Side-chain swaps in a minibinder against an alpha fucosidase A-like domain

A tryptophan, the only one in the target sequence, sits on a strand amid leucines and isoleucines at the binding site. The target comes from an alpha fucosidase A-like C-terminal domain-containing protein of Spirosoma telluris. All structures and outcomes here are computed, and none has been tested by experiment.

Target sequence: MLLQSQGDAIELLPALPVDLPHGNIKGICARGGFVLNFNWKNDTLDRVEVTSKAGGVCRLQYHNKIIEINTVKGGTYYFDGMLKKV

Starting design, 86 residues: DKKSSRYFEPDFLFDAKNEEELKEQMDKDYEVMYERLKNKLSEESAKKIIEFIKRILSIPYESYSSEYNDKDSPYILALQFVFELN

The binder lays its second helix across target Leu20, Ile28 and Trp40, and pairs its second strand with the target strand running from His22 to Lys26. Each trial makes swaps in the binder and is compared with the best design so far, initially the starting design.

Trial 1 makes Gln80→Arg and Glu84→Lys. In a word, predicted binding is worse. These strand positions lose their backbone hydrogen bonds to target Lys26 and His22, and binder Val82 loses its bond to target Asn24. Added positive charge near the target's lysine may unsettle the pairing. Both swaps are dropped.

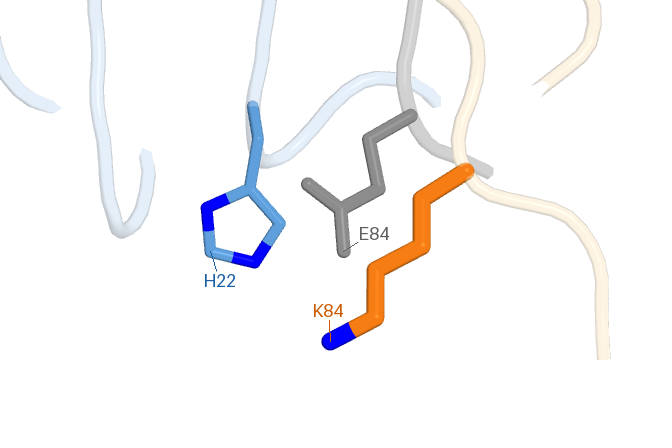
Glu84→Lys beside target His22, with the old side chain in gray, the new one in orange and target residues in blue. These views use one predicted model apiece and draw its polar contacts as dashes; the text counts only contacts that most of the models share.

Trial 2 makes Lys48→Arg, Pro60→Val and Leu79→Ile. Predicted affinity probably rises above the best design so far. Lys48 only grazed target Pro17, whereas Arg48 forms a salt bridge with target Asp19. Position 60 shifts from target Arg31 to Ile28, which Ile79 and now binder Ile59 also contact. Charge pairing and fuller hydrophobic cover could both contribute. All three swaps are carried forward.

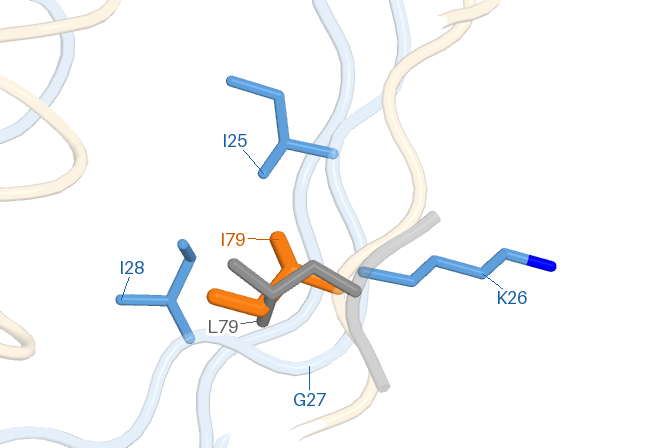
Leu79→Ile beside target Ile25, Lys26, Gly27 and Ile28.

Trial 3 makes Arg48→Asn, Ile49→Tyr and Ile79→Ser. The interface is predicted to bind far worse, and the binder cannot be placed reliably. Asparagine lacks the charge to pair with target Asp19, tyrosine may crowd target Leu20, and serine offers little to cover target Ile28. Any could be responsible, and none is kept.

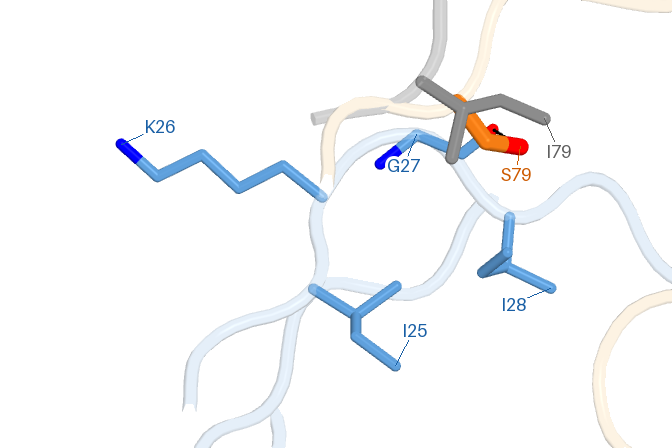
Ile79→Ser beside target Ile25, Lys26, Gly27 and Ile28.

Trial 4 makes Ile56→Glu and Glu67→Asp. The prediction flags a possible affinity loss. Ile56 rested against target Ile25 and Ile28, but glutamate retains only Ile25, and a carboxylate is probably costly in such nonpolar surroundings. Position 67 has no lasting contact in either form. The swaps are discarded.

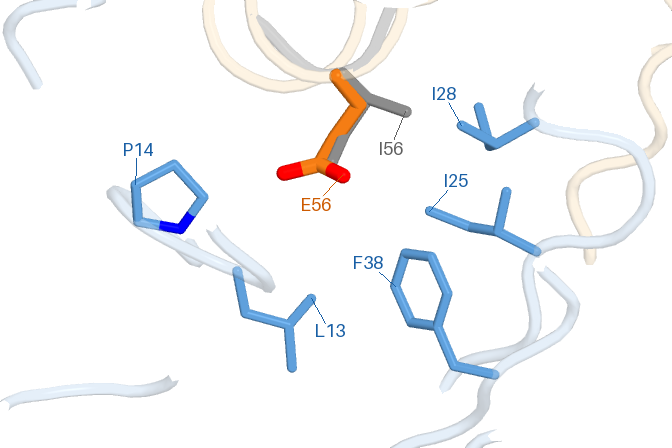
Ile56→Glu among target Leu13, Pro14, Ile25, Ile28 and Phe38.

Trial 5 makes Lys3→Leu and Ser45→Lys. The predicted verdict is better. On the helix, serine's hydrogen bond to target Asp19 gives way to a lysine lying against that residue. The opposite charges may help, although no salt bridge appears. Position 3 stays off the interface. Both swaps are retained.

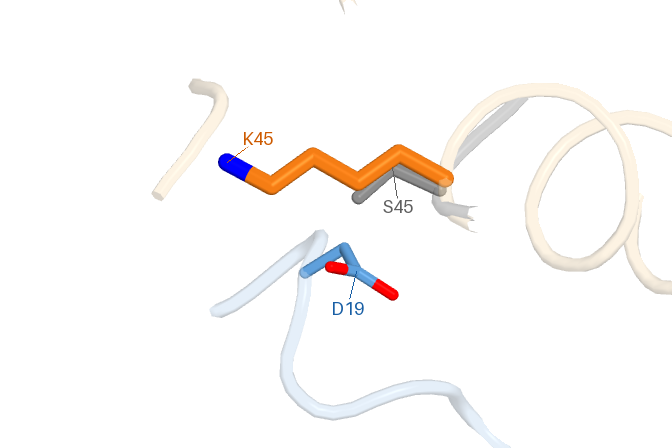
Ser45→Lys beside target Asp19.

Trial 6 makes Ile49→Met, Phe52→Met and Leu85→Tyr. Predicted affinity sinks far below the best design so far, with no dependable bound structure. Phe52 had nestled among target Leu13, Leu16, Pro17, Leu20 and Trp40, with Ile49 alongside and Leu85 at the fringe. Flexible methionine may be a poor substitute for the ring, but its effect is not isolated. Nothing is kept.

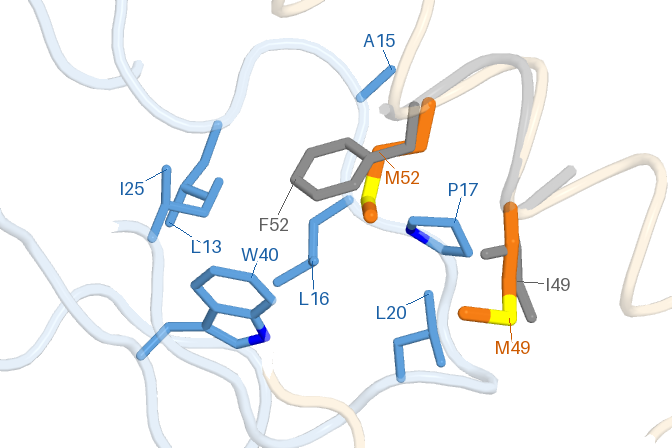
Phe52→Met and Ile49→Met near target Leu13, Leu16, Pro17, Leu20 and Trp40.

Trial 7 makes Glu84→Thr and Leu85→Arg. The modelled interface binds worse. Threonine preserves the backbone bond to target His22 but loses glutamate's packing against it, and Arg85 merely brushes that histidine. Binder Asn86 also lets go of target Asp19 and Pro21, suggesting a loosened tail. Both swaps are dropped.

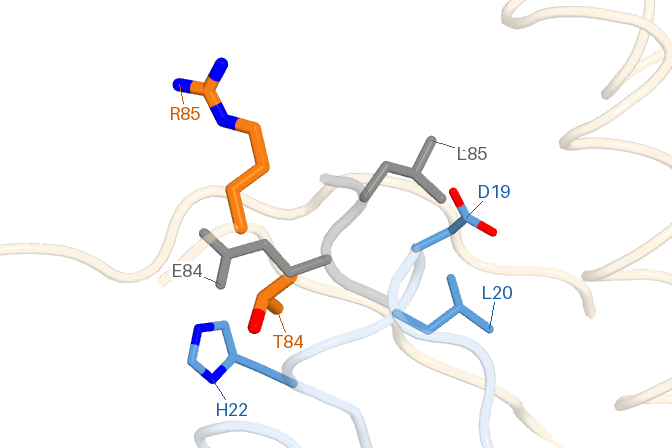
Glu84→Thr and Leu85→Arg near target Asp19, Leu20 and His22.

Trial 8 makes Ser63→Asn, Ser66→Asn and Leu77→Tyr. The prediction points to little change in affinity. Asn63 extends its contact from target Ala30 to Arg31, Tyr77 takes over leucine's place against target Cys29, and position 66 stays unengaged. Binder Ile59 loses target Ile28 and Ala30, so gains and losses may cancel. The swaps are not adopted.

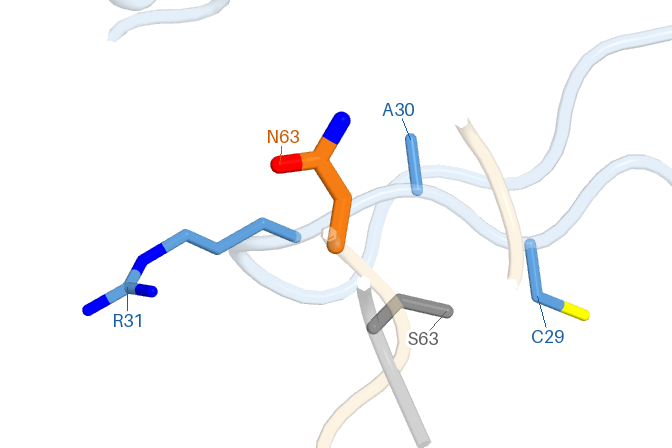
Ser63→Asn beside target Cys29, Ala30 and Arg31.

Trial 9 makes Ile49→Val, Phe52→Met and Val82→Lys. In short, predicted binding is far worse, and no trustworthy complex emerges. As in trial 6, the ring beside target Trp40 is removed and the neighbor covering target Leu20 is altered, which casts suspicion on that pair. Lys82 could also disturb the strand opposite target Asn24. All three are discarded.

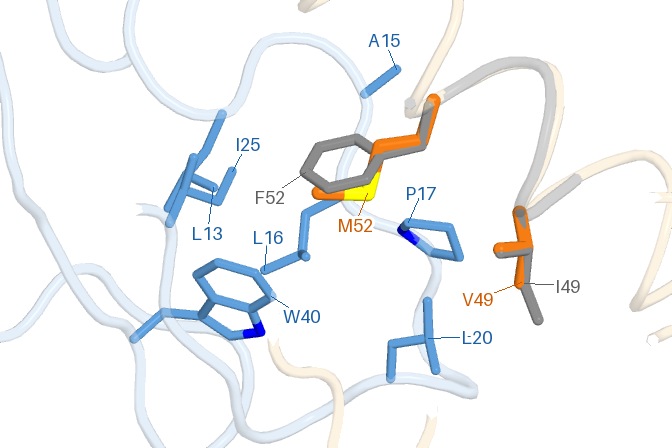
Phe52→Met and Ile49→Val near target Leu13, Leu16, Pro17, Leu20 and Trp40.

Trial 10 makes Asn86→Ile alone. Predicted affinity probably falls below the best design so far. The terminal asparagine shared a backbone hydrogen bond with target Asp19 and lay against Asp19 and Pro21. Isoleucine holds none of these, perhaps because its branched, nonpolar side chain fits this loop poorly. A new contact between binder Tyr68 and target Ala54 does not compensate, and Asn86 stays.

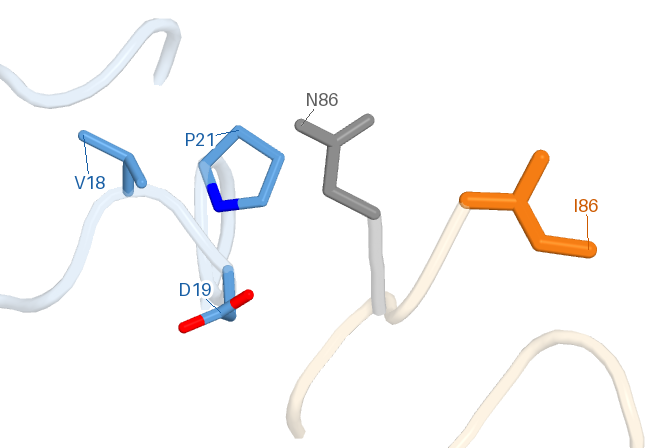
Asn86→Ile near target Val18, Asp19 and Pro21.

Trial 11 makes Tyr61→Ile alone. The interface is predicted to bind better. Neither side chain has a persistent contact with the target, so the contacts do not explain the gain, though an effect on the binder's own helix is possible. The swap is carried forward.

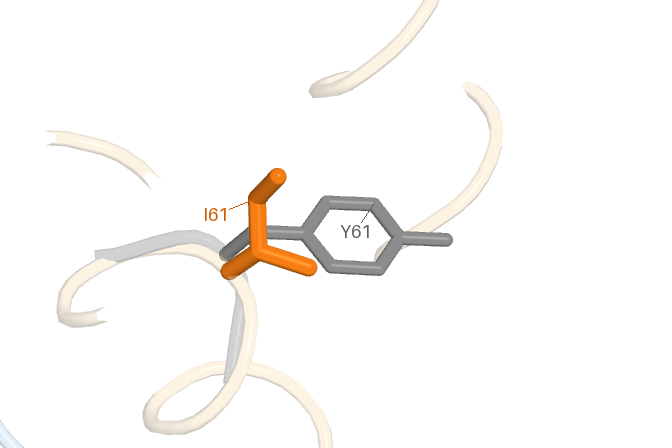
Tyr61→Ile, with no target residue close enough to be drawn.

Trial 12 makes Ser63→Asn and Gln80→Tyr. The prediction signals a possible loss of affinity. Ser63 by now hydrogen bonds to the backbone of target Cys29, and asparagine trades that bond for packing along Cys29 to Arg31. Tyr80 preserves the backbone link to target Lys26. The lost bond may matter, although Asn63 was tolerated in trial 8's different setting. Neither swap is kept.

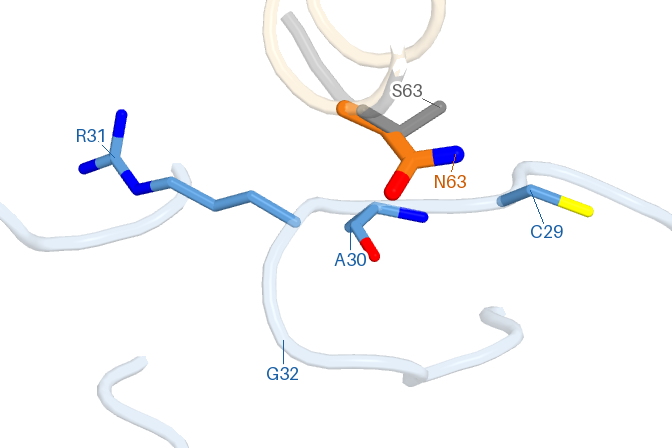
Ser63→Asn beside target Cys29, Ala30, Arg31 and Gly32.

Trial 13 makes Ile56→Glu, Gln80→Tyr and Val82→Asp. Put briefly, predicted binding is far worse. The strand bonds to target Lys26 and Asn24 survive, but positions 56 and 79 both lose target Ile28, and binder Leu77 leaves target Cys29. Despite new contacts from binder Phe52, charge beside the hydrophobic patch again seems unwelcome, and Asp82 may add to the cost. The swaps are dropped.

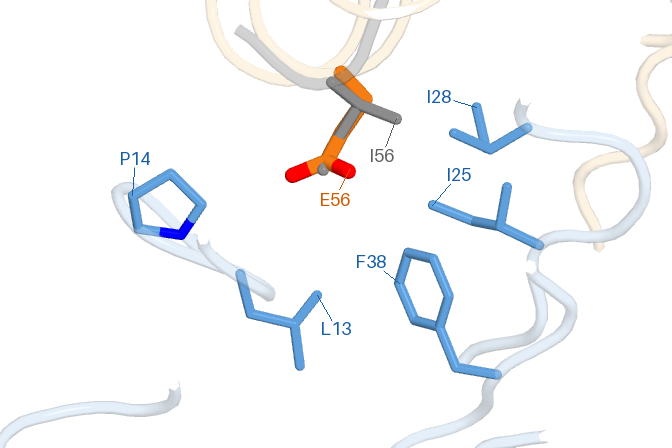
Ile56→Glu among target Leu13, Pro14, Ile25, Ile28 and Phe38.

Trial 14 makes Arg55→Asn, Leu77→Tyr and Phe83→Leu. Predicted affinity probably climbs above the best design so far. Asn55 sits more lightly on target Pro14 than arginine did, Tyr77 maintains contact with target Cys29, and Leu83 still meets target Leu20 and Trp40. Binder Phe52 now reaches target Ile25, perhaps using room left by the smaller leucine. All three are retained and share the credit.

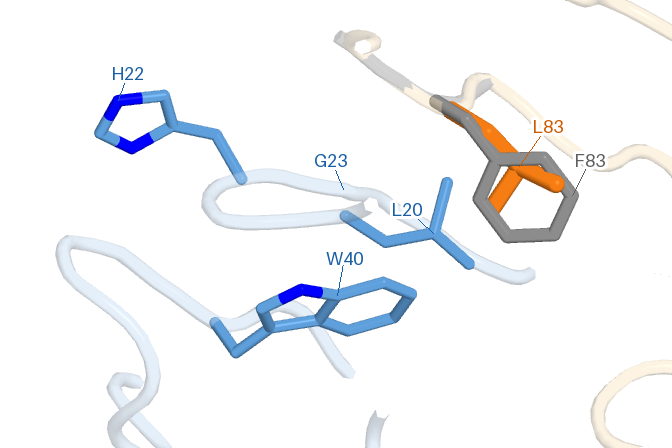
Phe83→Leu near target Leu20, His22, Gly23 and Trp40.

Trial 15 makes Glu67→Asp, Gln80→Tyr and Val82→Asp. The modelled interface binds far worse. Asp67 gains a hydrogen bond to the backbone of target Gly32, Tyr80 leans on target Lys26, and the strand pairing holds. However, binder Phe52 loses target Ile25 and binder Ile59 loses target Ile10, hinting at a less snug helix. None is kept.

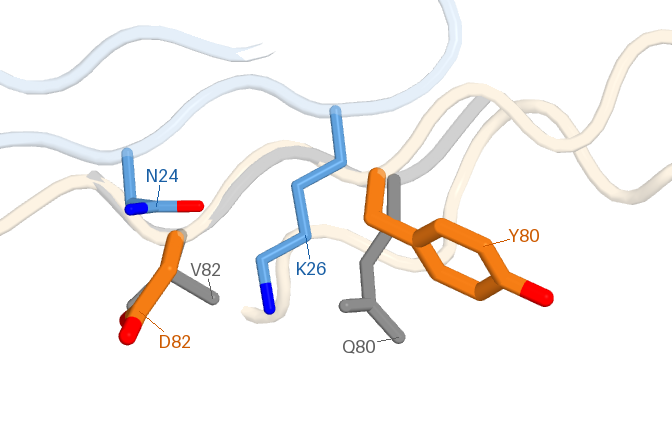
Gln80→Tyr and Val82→Asp opposite target Lys26 and Asn24.

Trial 16 makes Ile50→Val and Gln80→Tyr. The prediction suggests essentially unchanged affinity. Position 50 does not engage the target, and tyrosine makes the same backbone bond to target Lys26 as glutamine. Binder Ser63 regains its bond to target Cys29. Tyrosine thus appears tolerable at position 80, but the swaps are not adopted.

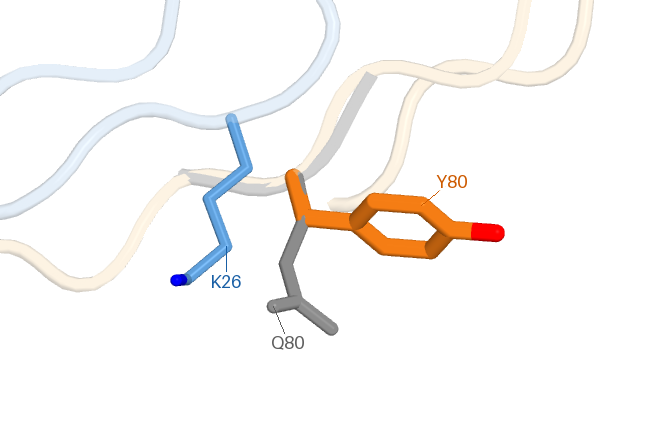
Gln80→Tyr beside target Lys26.

Trial 17 makes Glu62→Asp, Ser66→Asn and Val82→Asp. The predicted verdict is far worse. The shorter Asp62 exchanges a salt bridge with target Arg31 for a backbone hydrogen bond, while position 66 still only skims that arginine. Asp82 stays paired with target Asn24, yet again accompanies a large decline. All three are discarded.

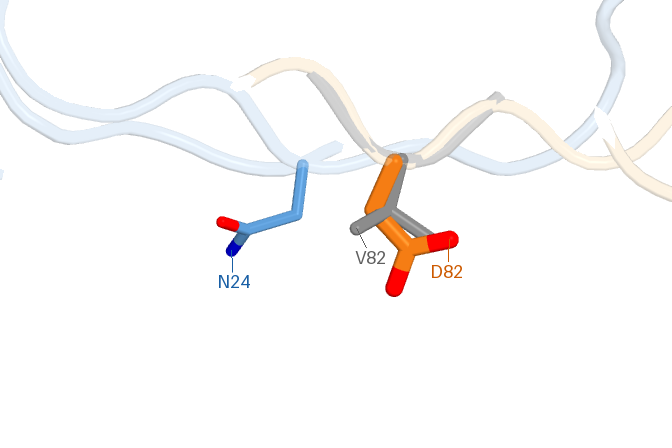
Val82→Asp beside target Asn24.

Trial 18 makes Ile56→Glu and Tyr75→Val. Predicted affinity drops far below the best design so far. Glutamate once more gives up target Ile28, binder Phe52 loses target Ile25, and position 75 remains off the interface. The recurrence suggests that position 56 needs a nonpolar side chain. Both swaps are dropped.

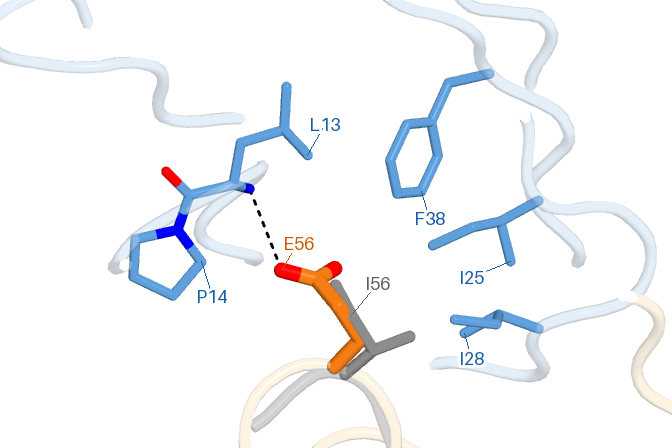
Ile56→Glu among target Leu13, Pro14, Ile25, Ile28 and Phe38.

Trial 19 makes Gln80→Tyr and Val82→Asp. The interface is predicted to bind far worse. Both backbone bonds, to target Lys26 and Asn24, persist, so the contacts do not account for the loss. Since Tyr80 was tolerated in trial 16, Asp82 is the likelier cause, possibly because aspartate supports a strand much less well than valine. Neither swap is kept.

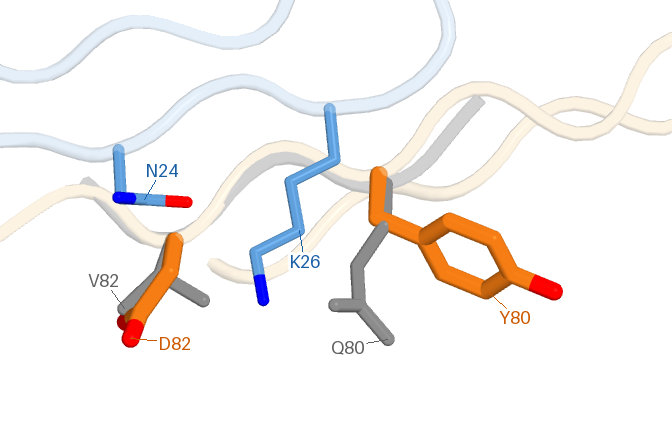
Gln80→Tyr and Val82→Asp opposite target Lys26 and Asn24.

The best design overall comes from trial 14 and also carries the swaps of trials 2, 5 and 11. It is predicted to bind far better than the starting design, with a confidently modelled interface.

Final design: DKLSSRYFEPDFLFDAKNEEELKEQMDKDYEVMYERLKNKLSEEKAKRIIEFIKNILSIVIESYSSEYNDKDSPYIYAIQFVLELN

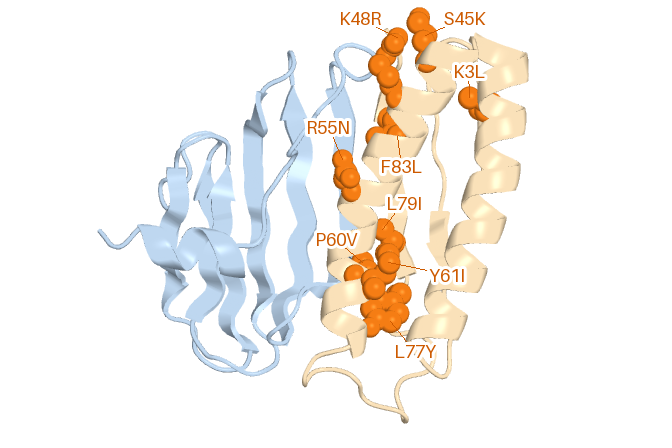
The whole final complex, with the target in pale blue, the binder in pale orange and side chains that differ from the start as orange spheres.

The predictions favor a hydrophobic center for this target. On the binder's helix, that means Phe52 among target Leu13, Leu20 and Trp40, Ile49 against target Leu20, and branched nonpolar residues at 56, 59 and 60 around target Ile28. On its strand, Ile79, Phe81 and Leu83 cover the same patch, while positions 80, 82 and 84 bond backbone to backbone with target Lys26, Asn24 and His22, best served here by valine at 82 and glutamate at 84.

At the rim, the predictions favor binder Arg48 opposite target Asp19, Glu62 opposite target Arg31, Ser63 and Tyr77 beside target Cys29, and Asn86 against target Asp19 and Pro21. They also prefer isoleucine to tyrosine at 61, away from the interface. They disfavor isoleucine at 86 and, on evidence from combined swaps, glutamate at 56, aspartate at 82, methionine at 52 alongside a change at 49, and added positive charge along the pairing strand.